# Design review: a minibinder against a LysR family regulator

The target was a LysR family transcriptional regulator from Gammaproteobacteria, possibly a single domain of it.

Target sequence: MEDAENSLSSAAMTPRGRLRVDVPSPLARLILVPALPAFHARYPDIQIDMGVSDRGVDLIGDNVDCVLRGGQITDQSLIARHVGDLQIGVYVAPSYVERLGAPAHPRELQNTDHCIVGFLSSRTSKIDPLVLCSENERIEITGNYVLAVDDGNAYHEAGLVGLGVIALPNYMAAAHQAVGALIPLFTQWRISPMPLYLAFPPNRHVNAKLRVFIDWIVELMEQHVPIANNQ

Starting minibinder, 86 residues: DDDDDDFEDLLDILLDLLRDDPKRDGPWIKVTGDGSDAARRLMDRLIRELRRRFPNMTVRLVEFESDDDDDGSSSSRFMLEISRRR

This is the structural model for those sequences.
């Protein structure tokens, strides 16, 4: 345990030691890990043990220094900093459209041959519903599905191979949309952005290594998934 | 005594996070509690201290209910929301 040494070293500006962090799987793959070479070059004495899960983490019991999480903070006794917003669109692959056509309205995902890819809630073991809003209408879709997963990277790939309609953060969809591998649907409807939080156990001092990691995450999230002005 | 240790630990994290200057409106720090009397006393104490040290910040206590648990009960939870006045 290096917390006391790192606290003293804060005055010396020499962050070192091991950080244990947990992050969502798509953010790790697409944003954090690609940026780690620059972080390591800046702070070569910091080692990062990164858990990659879209599930909840017991910050106290698992002895993690912090977690990056999407969605509402429902855990007890956490301190959370809002660090980004995931803008979410609805998408479908061309192979799906060739097979089933493109639904024109979200209600067509119910009681028809159309289907979704399910995303499993780790809390309930049930499929998260697709919730869409327009000017004065809110609808909640629980569609048919062939596959449901509990991991964002698997969910992304399932949509790309045409297994169903997906609700996907735009940062994940952008490159595919640009080349026509994902087609946006229901663009007159909105899905509430998913807030991203960096969360900490309440009995943790912020030492030098954790401070520089926080600064790095804040910069990365601003670059890739900035907080929405009106949300 | 245990309440004092929890308060000081939580305050230390909050003071470090509040050194940052967010460049946006709205709450950027949240502290959640489990609805217990001990957690409520901790939050009340934090509110008083944060307002004393940072009079240009807004500190709100927000109470909300979680969805029903598997046993059919709903639980009350609360959070502090901390934002910079703009």
């Amino acid at each position: 345990m290096e917390d006391a040494e790192n606290s003293l070293s804060s005055a010396a500006m020499t962050p070192r030691g091991r950080l244990r962090v947990d992050v969502p799987s798509p953010l790790a793959r697409l944003i954090l890990v690609p940026a780690l070479p620059a972080f390591h070059a800046r702070y070569p004495d910091i080692q990062i043990d990164m858990g990659v899960s879209d599930r909840g983490v017991d910050l106290i019991g698992d002895n993690v220094d912090c977690v990056l999480r999407g969605g509402q903070i429902t855990d007890q006794s956490l301190i959370a900093r809002h660090v980004g917003d995931l803008q979410i669109g609805v998408y479908v692959a061309p192979s799906y459209v060739e097979r089933l056509g493109a639904p024109a309205h979200p209600r067509e995902l119910q009681n028809t041959d159309h289907c979704i890819v399910g995303f499993l809630s780790s809390r309930t073991s049930k499929i998260d519903p697709l919730v869409l809003c327009s000017e004065n209408e809110r609808i909640e879709i629980t569609g048919n599905y062939v596959l449901a997963v509990d991991d964002g990277n698997a969910y992304h790939e399932a949509g790309l191979v045409g297994l169903g309609v997906i609700a996907l953060p735009n940062y994940m969809a952008a490159a595919h949309q640009a080349v026509g591998a994902l087609i946006p649907l229901f663009t007159q409807w909105r899905i509430s952005p998913m807030p991203l939080y960096l969360a900490f156990p309440p009995n943790r001092h912020v030492n030098a290594k954790l401070r520089v990691f926080i600064d790095w995450i804040v910069e990365l999230m601003e670059q890739h998934v900035p907080i929405a002005n009106n949300q | 005594d245990d309440d004092d240790d929890d308060f000081e630990d939580l305050l230390d994290i909050l003071l470090d996070l509040l050194r940052d200057d967010p460049k946006r409106d709205g709450p950027w720090i949240k502290v959640t509690g489990d609805g217990s009397d001990a957690a409520r006393r901790l939050m009340d104490r934090l509110i008083r201290e944060l307002r004393r040290r940072f009079p240009n910040m807004t500190v709100r206590l927000v109470e909300f209910e979680s969805d029903d648990d598997d046993d059919g009960s709903s639980s009350s939870r609360f959070m502090l929301e901390i934002s910079r006045r703009r």

The target's site centred on a strand, L78 to H82, and the loop before it, I73 to S77. Nearby lay strand residues Y197 and F200, a loop from P202 to V206, and a helix bearing R211, I214 and V218.

All structures and outcomes here were computed, not measured. Each step made one or more swaps in the template, meaning the best design so far.

## Step 1: D9E+D20E+T32S

On the binder's first helix, D9 rested against target N203, and D20 formed salt bridges with target R81 and R211. Binder loop residue T32 touched target I73 and hydrogen-bonded to the backbone of D75, S77 and L78. The thing to know about these swaps is that they greatly weakened the predicted interaction.

No reliable pose emerged, and the template stood. Longer acids or the loss of threonine's methyl group may have spoiled the fit, but no swap was isolated.

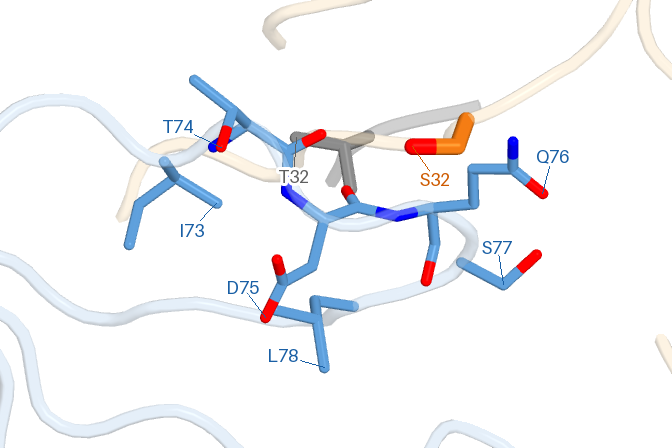
T32S, with the variant laid onto the earlier pose, showing the old side chain in gray, the new in orange and target I73 to L78 in blue. Only one of the repeated predictions is pictured each time, with dashes for its possible hydrogen bonds; the text follows the consensus of the predictions, so the two can differ.

## Step 2: D12L+W28Y+R77Y

Binder helix residue D12 hydrogen-bonded to target H205. W28, on the binder's first strand, lay against target R81 and paired with the H82 backbone, while R77, on its third strand, bonded to the backbone of target T74 and D75. With these swaps, the modelled association seemed to deteriorate.

The variant could not be placed confidently and was dropped. Lost hydrogen bonds and a smaller ring at position 28 were both plausible causes.

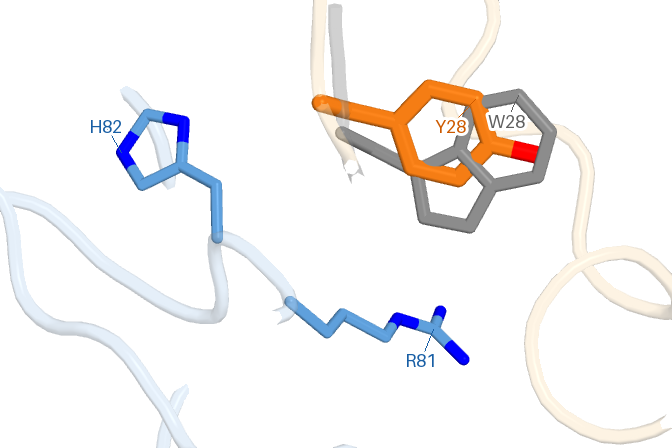
W28Y beside target R81 and H82.

## Step 3: L17A+D34E

Binder helix residue L17 leaned on target F200, and binder loop residue D34 on target Q76. Once L17A+D34E was made, the predicted interaction was severely undermined.

The pose became uncertain, and neither swap was kept. Alanine probably left a gap where leucine had met hydrophobic surface, although D34E may have contributed.

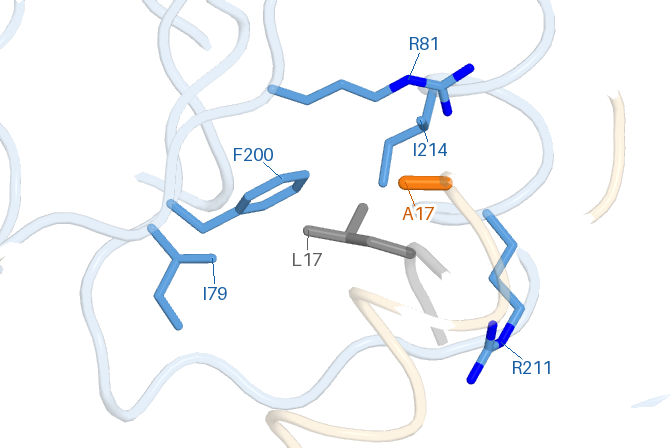
L17A among target I79, R81, F200, R211 and I214.

## Step 4: D9G+D67T

Binder D9 sat against target N203, while binder loop residue D67 only grazed target R123. My read on D9G+D67T: probably no real difference in predicted affinity.

G9 brushed target R204, T67 found no lasting partner, and binder R19 gained a salt bridge to target D215. Neither aspartate appeared essential, though the new bridge could have masked a loss. The template was unchanged.

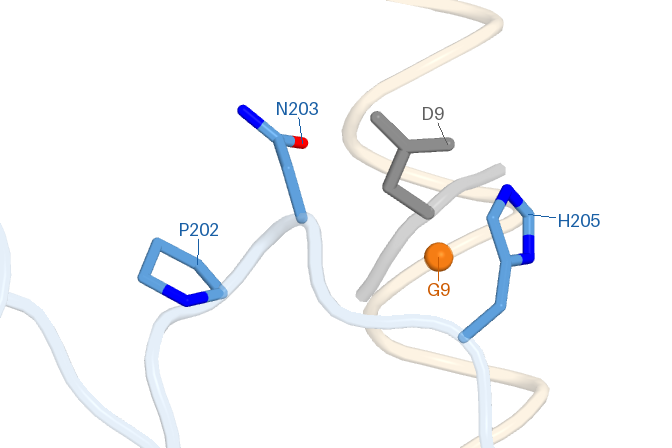
D9G near target P202, N203 and H205.

## Step 5: L14W+D16Y

In the binder's helix, L14 skimmed target I79. D16 touched target V206 and held R211 through a salt bridge and a backbone hydrogen bond. Carrying L14W+D16Y, the binder was impaired in predicted binding relative to the template.

No dependable pose was found, and the pair was discarded. Tyrosine removed the charge facing R211, and either bulky ring may have been hard to accommodate.

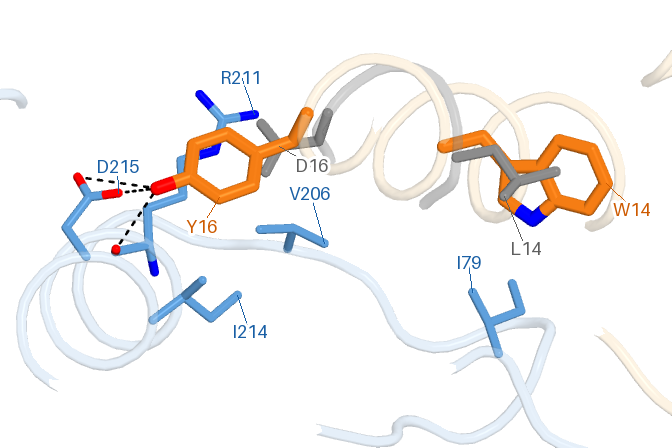
D16Y and L14W with target I79, V206, R211, I214 and D215.

## Step 6: D16N+W28F

These swaps altered binder D16, the partner of target R211, and binder W28, which lay along target R81 and H82. Benchmarked against the template, the variant ranked lower for predicted binding.

Its placement was unresolved, and it was set aside. As in steps 2 and 5, a smaller ring at 28 or a lost charge at 16 could have been responsible, but neither was tested alone.

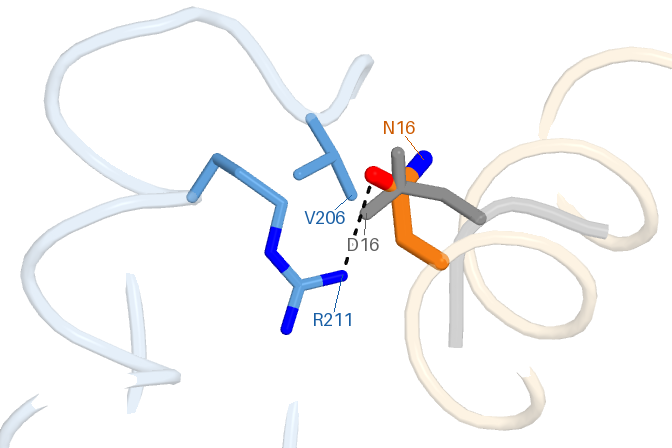
D16N beside target V206 and R211.

## Step 7: D9R+W28R+G33E

Binder D9 met target N203, W28 met target R81 and H82, and loop residue G33 lightly touched target S77. The thing to know about this combination is that it weakened the computed interaction.

There was no trustworthy pose, and the template stayed. An arginine at 28 might have been repelled by target R81, and replacing glycine might have strained the loop.

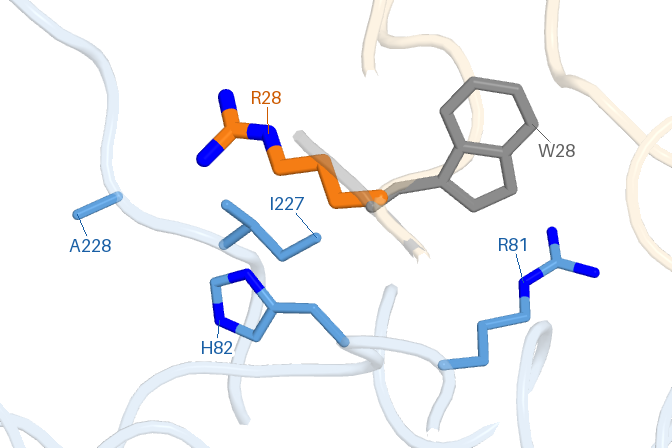
W28R with target R81, H82, I227 and A228.

## Step 8: D9S+I13V+T32Y

Binder D9 touched target N203, and I13, a helical turn away, nestled among target I79, P202, R204 and V206. Binder T32 contacted target I73 and the backbone of D75, S77 and L78. With these swaps, the predicted association seemed to hold.

S9 made only glancing contacts, and V13 retained I79 and V206. Y32 lay against I73 and L78, keeping the backbone bond to L78. Its ring may have offset the lost contacts, but the swaps were not carried forward.

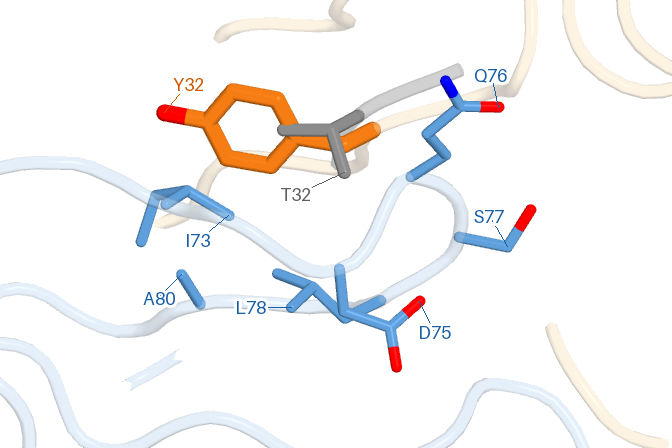
T32Y with target I73, D75 to L78, and A80.

## Step 9: D20A

Binder D20 bridged target R81 and R211 while sitting near the like-charged D215. Once D20A was made, the modelled interaction was undermined.

The pose was no longer well defined, and aspartate was retained. This lone swap suggested that attraction to the arginines outweighed repulsion from D215.

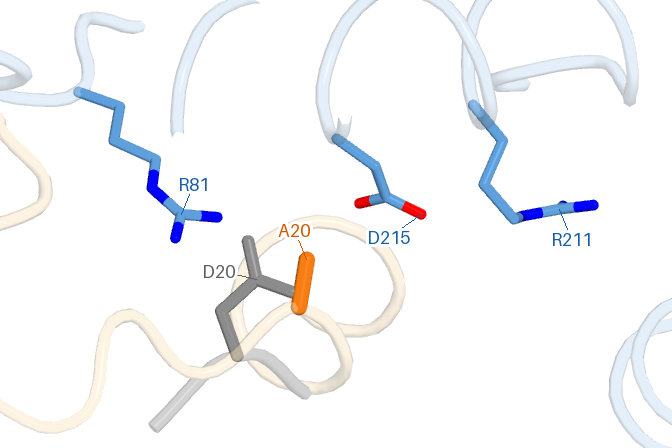
D20A among target R81, R211 and D215.

## Step 10: K30L

K30, on the binder's first strand, paired with the backbone of target A80 and both touched and hydrogen-bonded to target Y197. My read on K30L: probably a gain in predicted affinity. It became the template.

The pose shifted, and L30 settled against target I79. Binder L17 gained contact with target V206, binder K23 made a backbone hydrogen bond with target R81, and binder R24 approached the like-charged target R211. Binder L10, D16 and D20 lost their packing against target I79, V206 and R81, respectively. Leucine likely suited the hydrophobic I79 better than lysine could, favouring a new strand alignment.

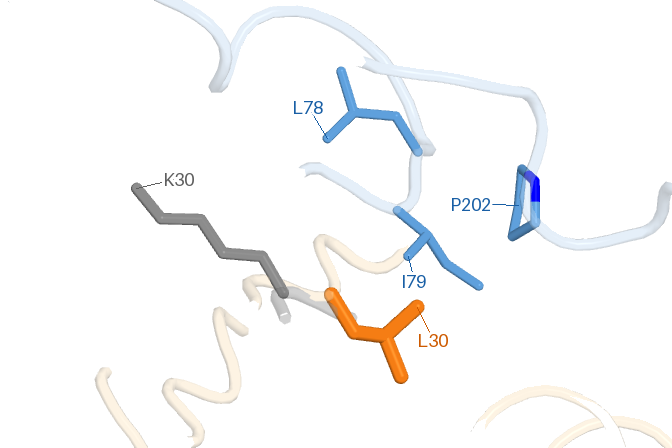
K30L, with the old binder laid onto the new pose, near target L78, I79 and P202.

## Step 11: R77F

In the shifted pose, binder R77 rested on target Q76. Carrying R77F, the binder was impaired in computed binding, so arginine stayed.

F77 lay against target D75 instead, and binder F64 lost its contact with target T74. A flexible, positive side chain probably suited this polar, acidic loop better than a rigid ring did.

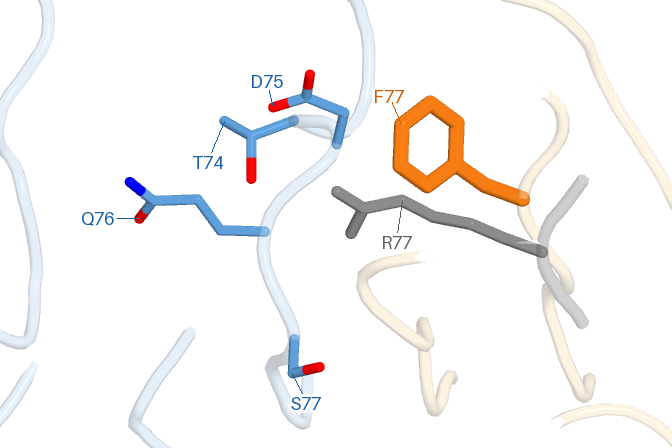
R77F beside target T74 to S77.

## Step 12: F64Y+R77I

F64, on the binder's second strand, touched target T74, and binder R77 touched target Q76. Benchmarked against the template, this variant ranked far lower for predicted binding.

It gave no convincing pose and was rejected. Another hydrophobic replacement for R77 fitted the reading of step 11, though the added hydroxyl at 64 may also have mattered.

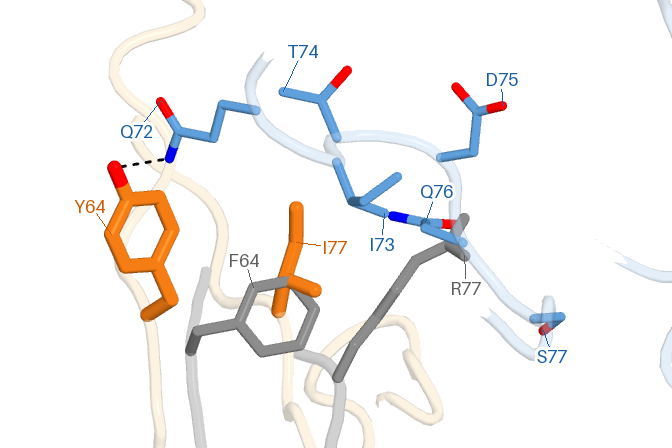
R77I and F64Y along target Q72 to S77.

## Step 13: I13P+K23I+D69E

Binder I13 lay against target I79. In the binder's loops, K23 made a backbone hydrogen bond with target R81, and D69 a salt bridge with target R123. The thing to know about this set is that it sharply weakened the predicted interaction.

P13 met target N203, I23 kept the backbone bond and touched target D215, and E69 scarcely reached R123. Binder L14 picked up I79, while binder P27 lost its packing on target H82. Proline, lacking an amide hydrogen, probably distorted the helix, although its effect was not isolated. None of the swaps was kept.

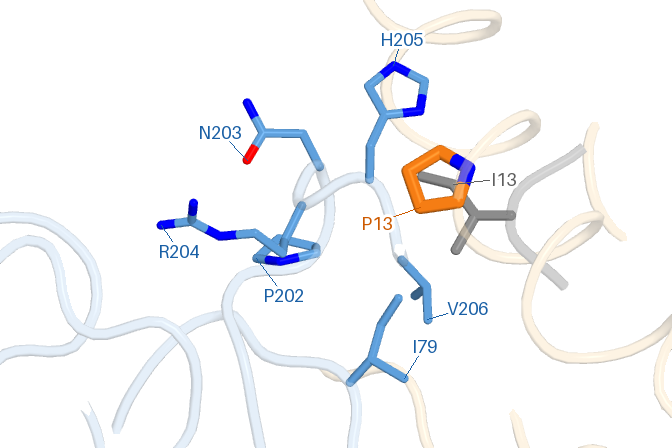
I13P with target I79 and P202 to V206.

## Step 14: D9R+P27R+D69Y

Binder D9 now had no stable contact. P27, on the binder's first strand, touched target H82 and paired with its backbone, and binder D69 bridged to target R123. With these swaps, the predicted association seemed to improve, and all three entered the template.

R27 kept proline's contacts and added a hydrogen bond to H82, whereas R9 and Y69 merely grazed target N203 and R123. Binder D21 gained a salt bridge to target R81, and binder D20 settled against target R211. Binder K23 lost its bond to R81, and R24 left R211. The new polar contacts and reduced repulsion could explain the gain, but no single swap could be credited.

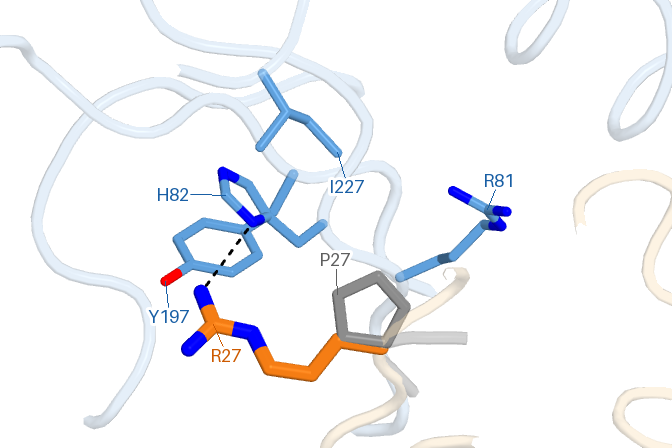
P27R with target R81, H82, Y197 and I227.

## Step 15: R60S+D67P

Neither R60, on the binder's second strand, nor its loop residue D67 touched the target consistently. Once R60S+D67P was made, the predicted interaction was strengthened, and both swaps were kept.

S60 and P67 made no steady contact either, so the contacts did not explain the gain.

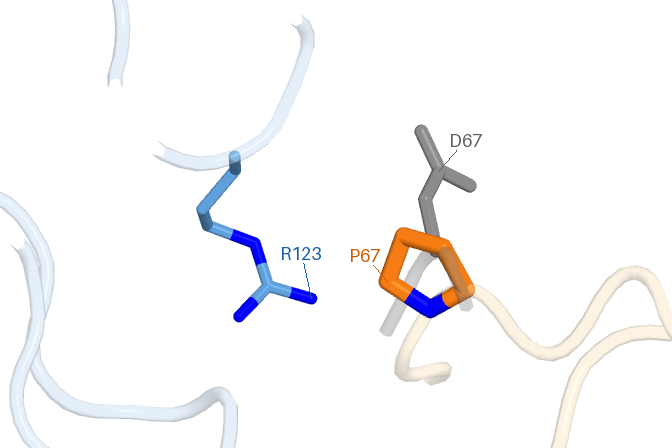
D67P shown with target R123.

## The resulting design

The best design came from step 15 and carried D9R+P27R+K30L+R60S+D67P+D69Y. It ranked far above the start for predicted binding, with a confidently modelled interface.

Final sequence: DDDDDDFERLLDILLDLLRDDPKRDGRWILVTGDGSDAARRLMDRLIRELRRRFPNMTVSLVEFESPDYDDGSSSSRFMLEISRRR

Target H82, A80 and L78 had originally paired with the backbone of binder positions 28, 30 and 32. They now paired with 27, 29 and 31, a slip of one residue that probably dated from step 10.

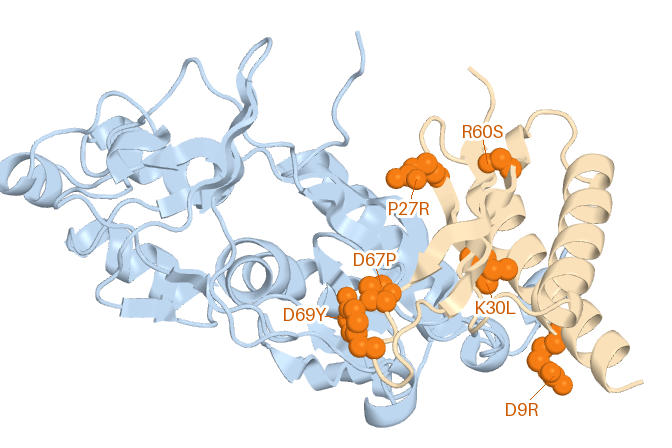
The whole final complex, with the target pale blue, the binder pale orange and side chains that differ from the start as orange spheres.

## What this target wants from a binder

The predictions favoured a binder strand paired with target L78 to H82 and carrying mostly hydrophobic side chains. Binder W28 covered target I79, A80, R81 and F200, I29 met I73 and Y197, and V31 met T74 and L78. Leucine at 30 was the only gain traced to one swap. Arginine at 27 added polar contact, ending with a hydrogen bond to target Y197.

On the binder's helix, the favoured design kept hydrophobic I13 by target N203 and R204, L17 against F200 and V206, and acids at 20 and 21 toward the target's arginines. At the target's T74 to Q76 loop, the predictions favoured arginine at binder 77, alongside phenylalanine at 64. Position 9 appeared permissive.

The clearest things to avoid were a hydrophobic residue at 77 and, in the original pose, alanine at 20. Proline at 13, a neutral residue at 16, alanine at 17 and replacements for W28 also accompanied predicted losses, but only in combination with other swaps.